# Designing a minibinder against alpha-ribazole phosphatase

The target is alpha-ribazole phosphatase from Flammeovirga.

Target sequence: MEIYIARHTKVAIKKGICYGQSNVELASTFKKDITTVLTKLPTDVDIVFSSPLRRCTLLAEKLSTQYSTDNRLLECNFGDWELIAWNDIPRNQLDKWGNDFINQKPPNGEALKDINERVISFIEELIKYDVDKVVIITHATVLRIFHQHFNKYPLGKIFDLKVDYGEVIKVINTK

Starting binder sequence: MSAEAVVPLMRIIFSAIDNDDPEANRLYDEMERLVARFEATDDEDERAAIKQELERVLQRLMERR

Folding the sequences together gives this model.
């Protein structure tokens, strides 16, 4: 099984704002940006899955009329930090979280271990499909977890991978 | 914040910035150079100095608008 994982295109929110699972709009360039991402994806895709957030479904709609959404593909829930500038988040909260981001969570948010658990659950179900090509439309953290899972390196290293807007990676599940 | 914590936070913030932003790209490249220097040395004084530089780069990134 060939699995293509795409991060949504550029969003309209001001730079330096934490947005996580908040349903923010795409940039006004989104039609052009989506067209560019489509050139990186296969044309003969068997299944399309998407995060349910509009910034992901807008891309998924252009790839397939029969895509499925799954909540396990949502970005990190940043909780009380969402829609706050990173510079305005209390530094003591950022420090506590940053020193153990695997186990610590934003207030009312998710730890990386929680995100990993739901993404692994999705992957374990996905690999049971008898299909050749799958596209997953999702977010930066989820894309990093797919990359980590299939390349078998420690979870604490996932942020070593730079993930730009419209980034596409390919991983292969062999039986 | 430790040097190990600064890089994940910077990578998350960079994910929210357009990939054609020249200042953000420069700050990212500076972070990569600082991490490489940190990993290449066992000198406690040099490691402490690099941590301070990483904190400065992180603060600049968080102040971007």
């Amino acid at each position: 099984m060939e699995i293509y994982i795409a991060r949504h295109t550029k969003v309209a929110i001001k730079k330096g704002i934490c947005y996580g699972q908040s349903n923010v709009e795409l940039a006004s360039t989104f039609k052009k940006d989506i067209t560019t991402v489509l050139t990186k994806l296969p044309t003969d895709v068997d299944i399309v899955f998407s995060s349910p957030l509009r910034r992901c479904t807008l891309l998924a709609e252009k790839l397939s009329t029969q895509y499925s959404t799954d909540n396990r593909l949502l970005e990190c829930n940043f909780g009380d930090w969402e829609l706050i500038a990173w510079n305005d988040i209390p530094r003591n909260q950022l420090d506590k979280w940053g020193n153990d981001f695997i186990n610590q969570k934003p207030p009312n948010g998710e730890a990386l271990k929680d995100i990993n658990e739901r993404v692994i659950s999705f992957i374990e179900e996905l690999i049971k499909y008898d299909v050749d090509k799958v596209v997953i439309i999702t977010h930066a953290t989820v894309l990093r977890i797919f990359h980590q899972h299939f390349n078998k390196y420690p979870l604490g290293k996932i942020f070593d991978l730079k993930v730009d807007y419209g980034e596409v990676i390919k991983v292969i599940n062999t039986k | 914040m430790s040097a190990e914590a600064v890089v994940p936070l910077m990578r998350i913030i960079f994910s929210a910035i357009d990939n054609d932003d020249p200042e953000a790209n420069r700050l990212y490249d500076e972070m990569e150079r600082l991490v490489a220097r940190f990993e290449a040395t066992d000198d406690e004084d040099e490691r402490a100095a690099i941590k301070q530089e990483l904190e400065r780069v992180l603060q600049r990134l968080m102040e971007r608008r």

All structures and binding outcomes here are computed predictions, not measurements.

## Round 1

Q: If we swap in M62K, does the binder hold onto the target any differently?

A: Yes, it is predicted to hold far less well. In the starting design, our baseline, Met62 in helix 3 rests against the target's Trp86 and Asn87. With lysine, no reliable bound arrangement emerges. A charged tip probably suits this spot less well than methionine's nonpolar one, so Met62 stays.

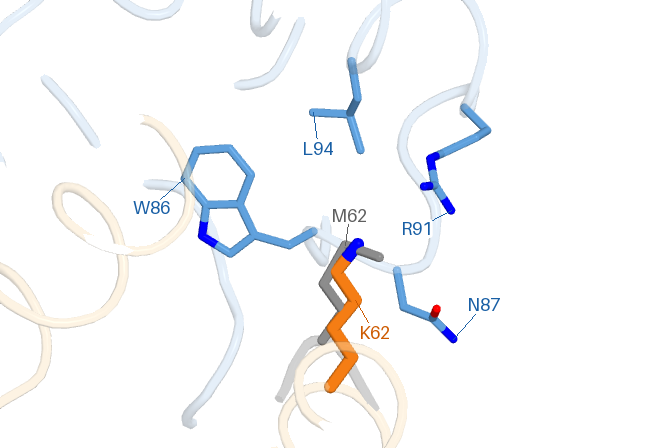
M62K laid onto the earlier design's pose, with the old side chain gray, the new one orange, and target Trp86, Asn87, Arg91 and Leu94 blue. Here and below, any dashes link polar atoms that lie close in one sampled model; the discussion ignores those that don't recur across predictions.

## Round 2

Q: What is the expected effect of S15Y with D18W on binding?

A: They are expected to diminish it. Binder Ser15, in helix 1, hydrogen-bonds to target Arg144 and, through its backbone, to Arg7. Tyrosine instead lies against target Arg144 and Lys162, bonding to the latter's backbone. In the binder's loop, Trp18 trades aspartate's salt bridge with target Lys10 for contact with Asp164 and Tyr165. The binder shifts, perhaps to accommodate the rings. Neither replacement is kept.

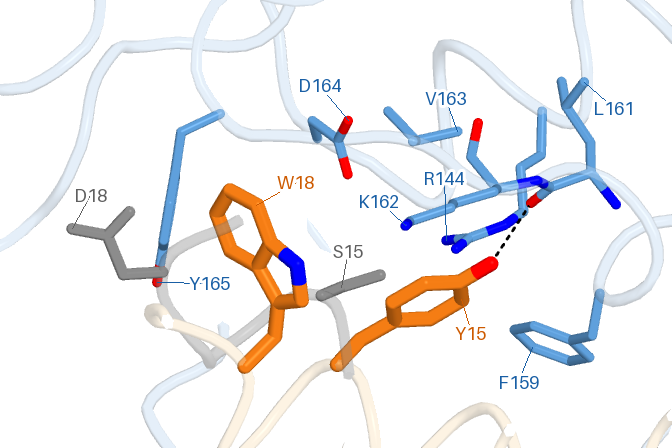
S15Y and D18W with target Arg144, Lys162, Asp164 and Tyr165.

## Round 3

Q: Is M62R predicted to strengthen or weaken binding?

A: It is predicted to weaken it greatly. Methionine's packing against target Trp86 and Asn87 again gives way to an uncertain placement of the binder. Arginine and lysine are both long and positive, which suggests that length cannot compensate for charge here, possibly because target Arg91 is nearby. The baseline stands.

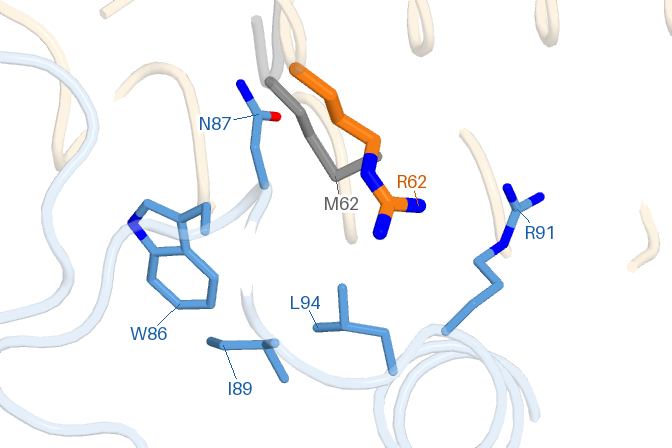
M62R with target Trp86, Asn87 and Arg91.

## Round 4

Q: Do M1A and L9H strengthen or weaken the complex?

A: They weaken the modelled complex. Binder Met1 touches target Leu94 and Asp95, while Leu9 in helix 1 nestles among target Trp86, Leu94 and Trp97. The variant cannot be placed with confidence. Polar histidine may suit that oily patch poorly, although shortening residue 1 could also contribute. Both replacements are dropped.

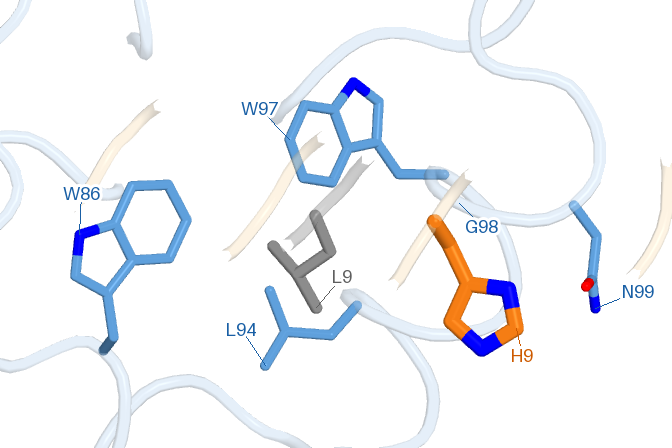
L9H with target Trp86, Leu94 and Trp97.

## Round 5

Q: With I13E, does the binder become less sticky toward the target?

A: Yes, it is predicted to be far less sticky. Ile13 in binder helix 1 leans on target Trp86, and glutamate leaves no dependable binding geometry. Burying a carboxylate against an aromatic ring probably strips away its water with little in return. Ile13 stays.

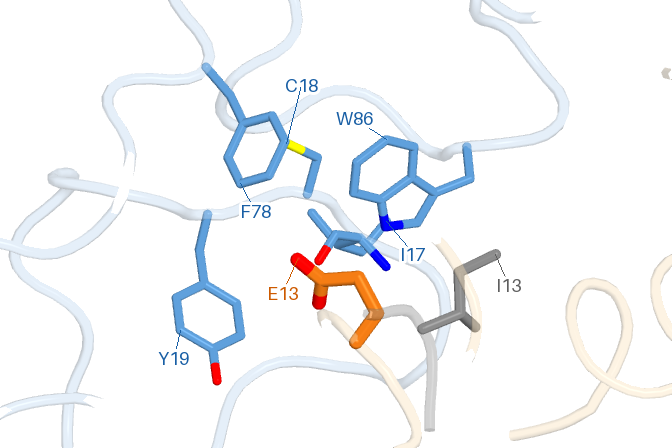
I13E with target Tyr19, Phe78 and Trp86.

## Round 6

Q: If we swap in A16G, does the binder hold on any differently?

A: Not really; the predicted hold is about the same. Ala16, at the end of binder helix 1, makes a backbone hydrogen bond to target Tyr165, whereas glycine only grazes that residue. Neither the bond nor the methyl group appears essential. The baseline keeps alanine.

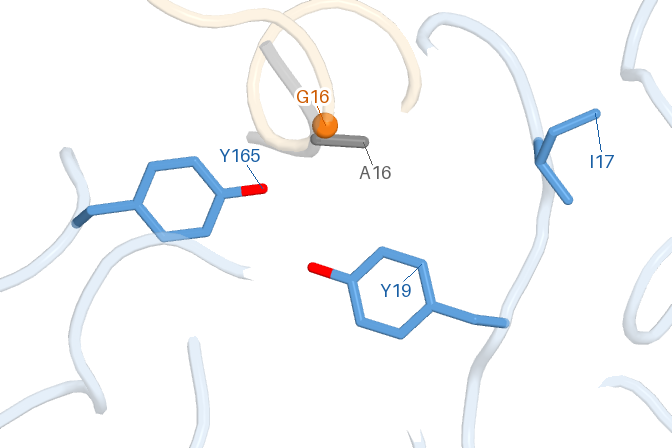
A16G with target Ile17, Tyr19 and Tyr165.

## Round 7

Q: What effect on binding should we expect from L58V with E63Y?

A: They are expected to diminish it. In binder helix 3, Val58 loses leucine's faint contact with target Arg91, while Tyr63 settles against target Asn87, which glutamate only brushed. Elsewhere, binder Met1 leaves target Leu94, and binder Ser2 loses its hydrogen bond to target Asn99. The cost cannot be assigned to either replacement alone, and neither is kept.

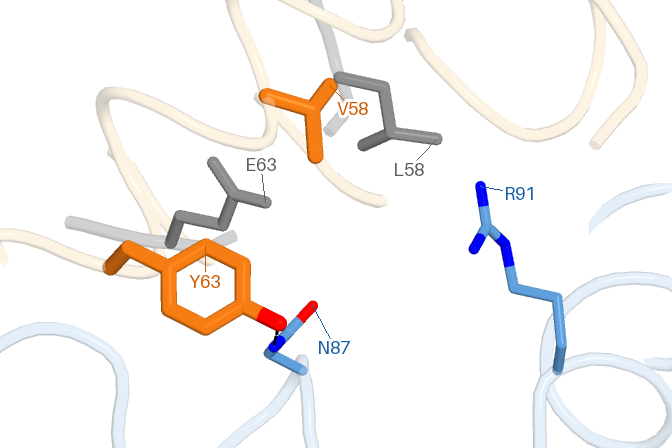
L58V and E63Y with target Asn87 and Arg91.

## Round 8

Q: Is S15D predicted to strengthen or weaken binding?

A: It is predicted to strengthen it. Binder residue 15 retains its backbone hydrogen bond to target Arg7, and its hydrogen bond to Arg144 becomes a salt bridge. Binder Ile12 also gains contact with target Phe78. A compact, negative side chain seems well matched to these positive arginines. S15D joins the baseline.

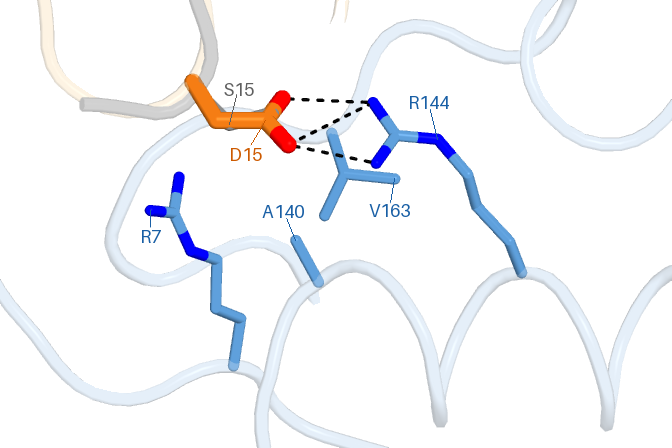
S15D with target Arg7 and Arg144.

## Round 9

Q: On this baseline, does M62K strengthen or weaken the complex?

A: It weakens the predicted complex greatly. This time the binder's lysine lies against target Trp86 and Asn87, just as methionine does, so the contacts alone do not explain the drop. A penalty for positive charge would fit this round and the earlier ones at this position. Met62 remains.

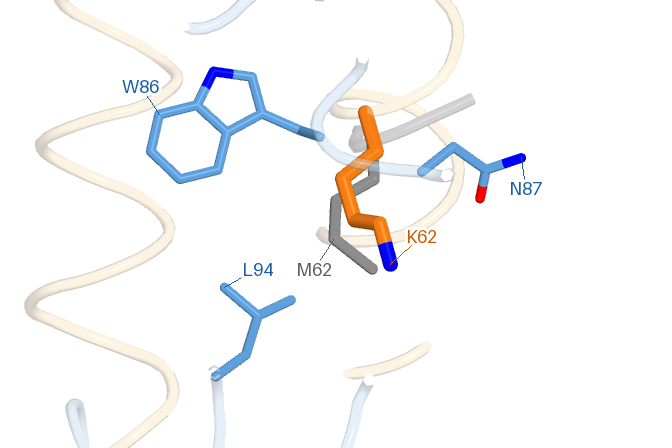
M62K with target Trp86, Asn87 and Leu94.

## Round 10

Q: With M1S and I17F, does the binder become less sticky?

A: No, it is predicted to become stickier. In the binder's loop, Ile17 hardly reaches target Tyr165, but phenylalanine lies against target Lys15 and Gly16. Binder Ser1 gives up methionine's contact with target Asp95. Among other changes, binder Arg11 gains a salt bridge to target Asp160, while binder Pro8 loses target Phe159. The ring's broad surface plausibly helps, though its contribution is not isolated. Both replacements are carried forward.

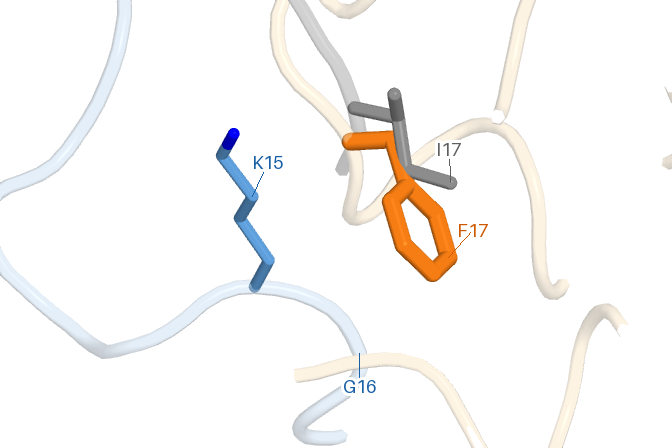
I17F with target Lys15 and Gly16.

## Round 11

Q: If we swap in P8V, does the binder's hold change?

A: Yes, it is predicted to hold on better. Pro8 in binder helix 1 contacts target Phe101, while valine reaches both Phe101 and Phe159. Binder Ser2 also gains hydrogen bonds to target Asn99. Valine may fill this aromatic patch better, and unlike proline it has a backbone NH available for helical hydrogen bonding. P8V enters the baseline.

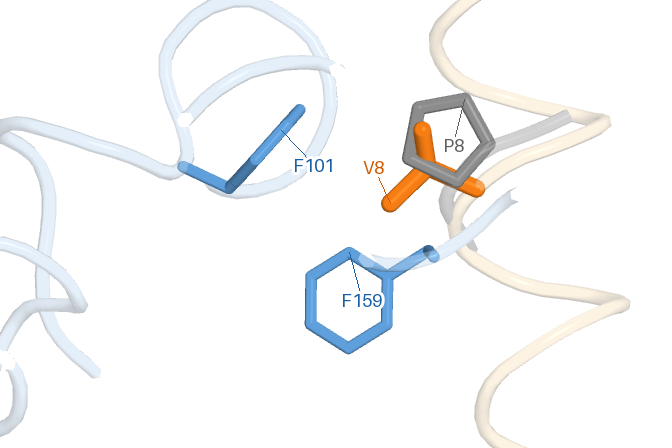
P8V with target Phe101 and Phe159.

## Round 12

Q: What is the expected effect of D15W with F17Q?

A: They are expected to diminish binding sharply. Binder Trp15 presses against target Arg144 and Lys162 but cannot form aspartate's salt bridge. Binder Gln17 loses phenylalanine's packing against target Lys15, only skimming Gly16 and Tyr165. Binder Val8 and Leu9 also lose target Phe159 and Trp86, respectively. Either replacement could be responsible, and both are discarded.

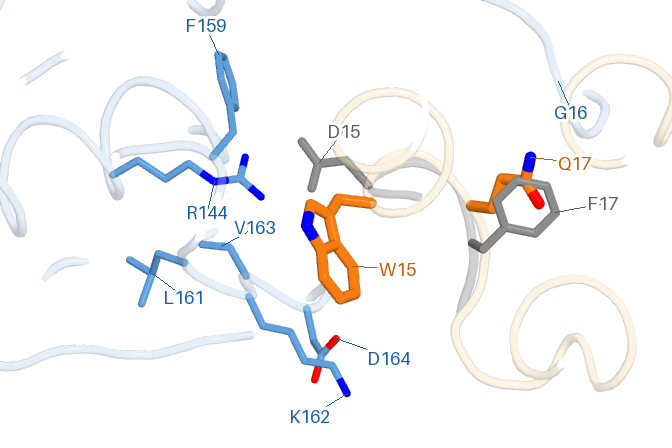
D15W and F17Q with target Gly16, Arg144 and Lys162.

## Round 13

Q: Are A16G and R64A together predicted to strengthen or weaken binding?

A: They are predicted to strengthen it. Arg64, in the binder's tail, sits near the similarly charged target Lys15, and alanine removes that pairing. Gly16, like alanine before it, makes only glancing contacts. Binder Asn19 gains a hydrogen bond to the backbone of target Tyr165, while binder Asp18 loses its salt bridge to target Lys10. Since A16G alone made little difference on an earlier baseline, relief of repulsion is the likelier explanation. Both replacements are kept.

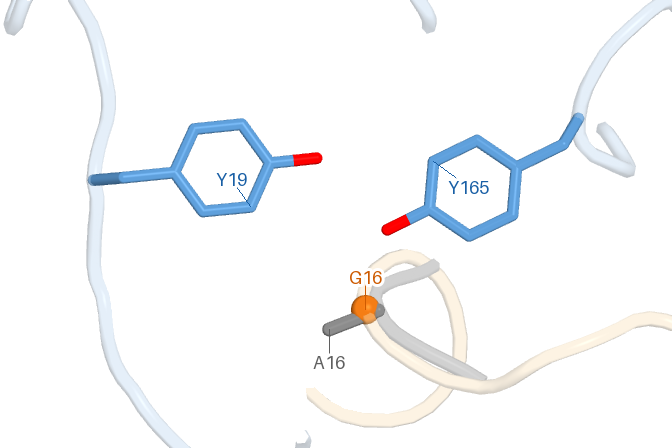
A16G with target Tyr19 and Tyr165.

## Round 14

Q: Does S2N strengthen or weaken the complex?

A: It does neither appreciably in the prediction. Ser2, near the binder's N-terminus, hydrogen-bonds to target Asn99 through its backbone and side chain, whereas asparagine scarcely meets it. Such bonds at a chain end may be worth little because water can replace them. The baseline retains Ser2.

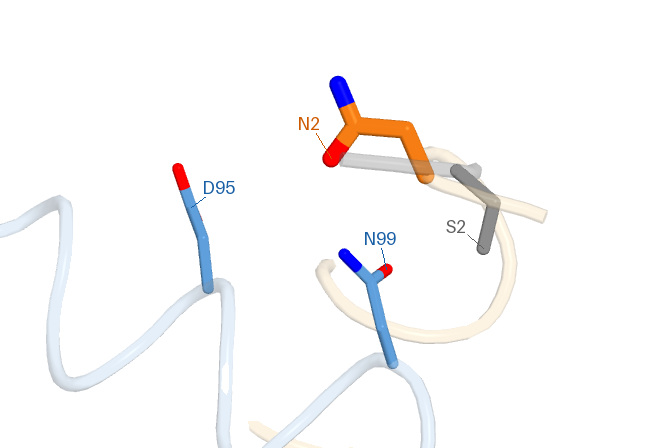
S2N with target Asp95 and Asn99.

## Round 15

Q: With D18P, does the binder become less sticky?

A: No, it is predicted to be about equally sticky. Binder Asp18 now only brushes target Lys10 and Tyr165, so there is probably little to lose. Proline rests against target Lys15, and the loop seems to tolerate its rigidity without benefiting. Asp18 stays.

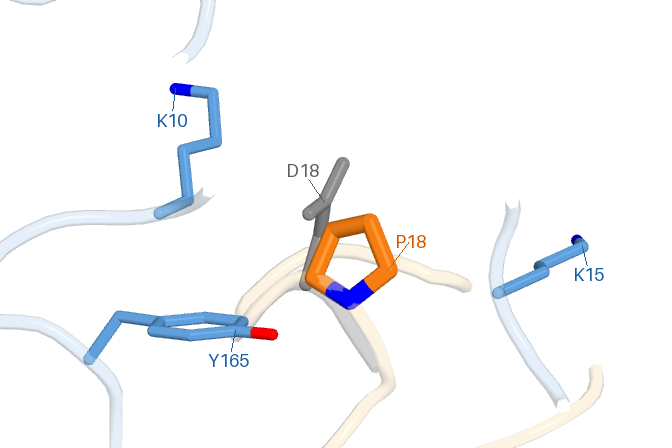
D18P with target Lys10, Lys15 and Tyr165.

## Round 16

Q: If we swap in D18P and N19A, does the binder hold on any differently?

A: Not really; the computed hold is much as before. Binder Pro18 makes only light contact with target Tyr165. Binder Ala19 preserves asparagine's packing against target Asp164 but loses its hydrogen bond to the Tyr165 backbone. That bond appears dispensable, at least alongside Pro18. The baseline is unchanged.

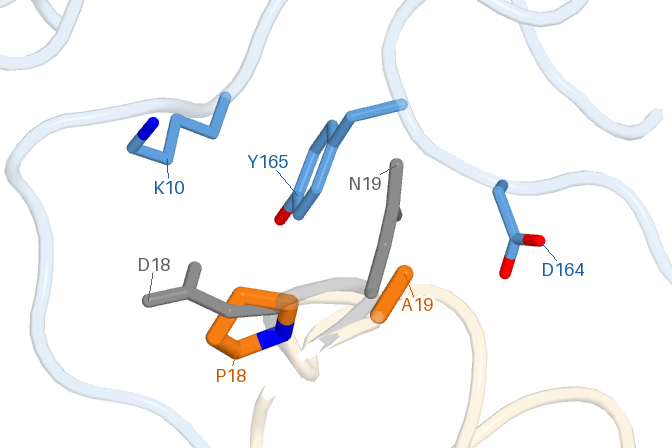
D18P and N19A with target Lys10, Asp164 and Tyr165.

## Round 17

Q: What is the expected effect of S1M with M31R?

A: They are expected to diminish binding. Binder residue 1 contacts target Asp95 either way, and residue 31 in helix 2 has no consistent target contact, so direct contacts explain little. The effect may be indirect: binder Arg11 rearranges, losing its packing against target Asp160 and approaching the positive Arg144. Neither replacement is adopted.

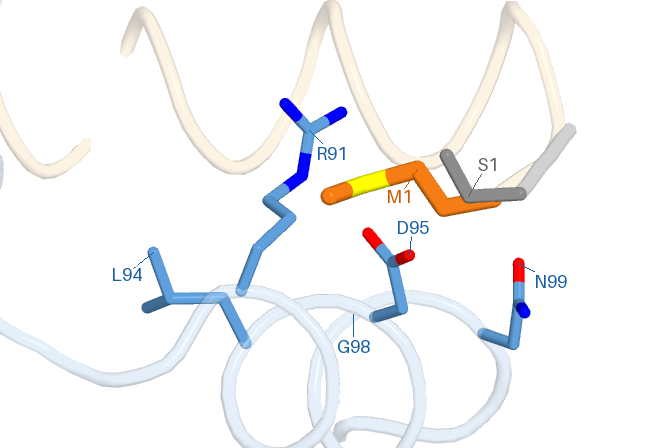
S1M with target Leu94, Asp95 and Asn99.

## Round 18

Q: Are R11Q and R65G predicted to strengthen or weaken binding?

A: They are predicted to weaken it greatly. Arg11 in binder helix 1 lies along target Phe159 and Asp160; glutamine instead meets target Gly16 and Trp86 as the binder shifts. Binder Gly65 loses only arginine's slight contact with target Lys15. This suggests that Arg11 helps position the helix, though the replacements are not tested separately. Both are dropped.

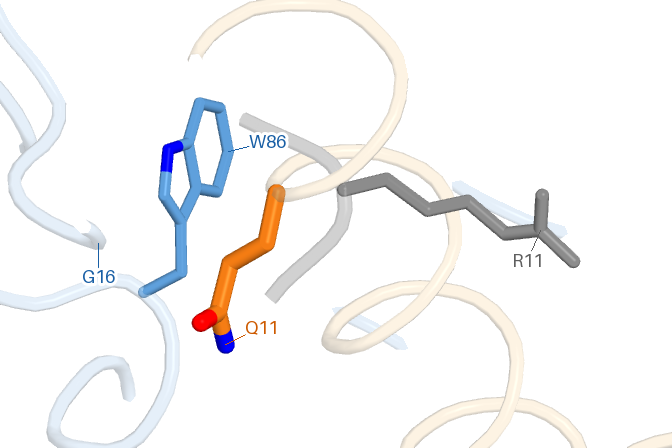
R11Q with target Gly16 and Trp86, the old binder laid onto the new pose.

## What this target wants from a binder

The best design is the baseline from round 13, carrying M1S, P8V, S15D, A16G, I17F and R64A. It is predicted to bind far better than the start, with a confidently modelled interface.

Final binder sequence: SSAEAVVVLMRIIFDGFDNDDPEANRLYDEMERLVARFEATDDEDERAAIKQELERVLQRLMEAR

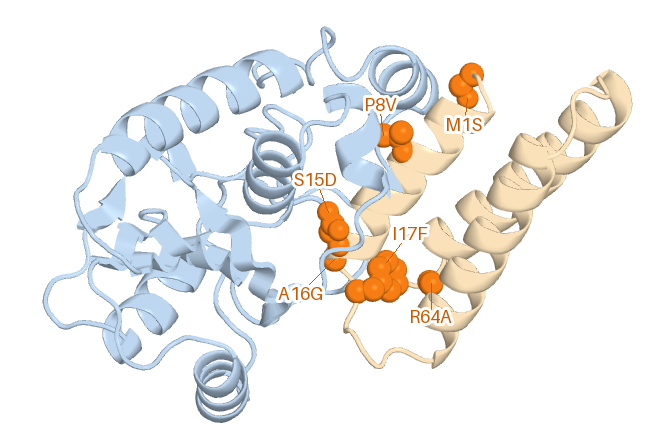
The whole final complex, with the target pale blue, the binder pale orange, and side chains that differ from the start as orange spheres.

The predictions favor a nonpolar face on binder helix 1. Val8 meets target Phe101 and Phe159, while binder Leu9, Ile12 and Ile13 gather around target Trp86, joined by Met62 from binder helix 3. Beside this core, they favor a small acidic residue at binder position 15 to pair with target Arg144. With less certainty, because the evidence comes from paired replacements, they favor arginine at 11, an aromatic ring at 17 and an uncharged residue at 64. Binder positions 2, 16, 18 and 19 tolerate some change.

The predictions argue most clearly against positive charge at binder position 62 and negative charge at 13. Bulky rings at 15 and a polar residue at 9 also look unfavorable, although each is tested only alongside another replacement.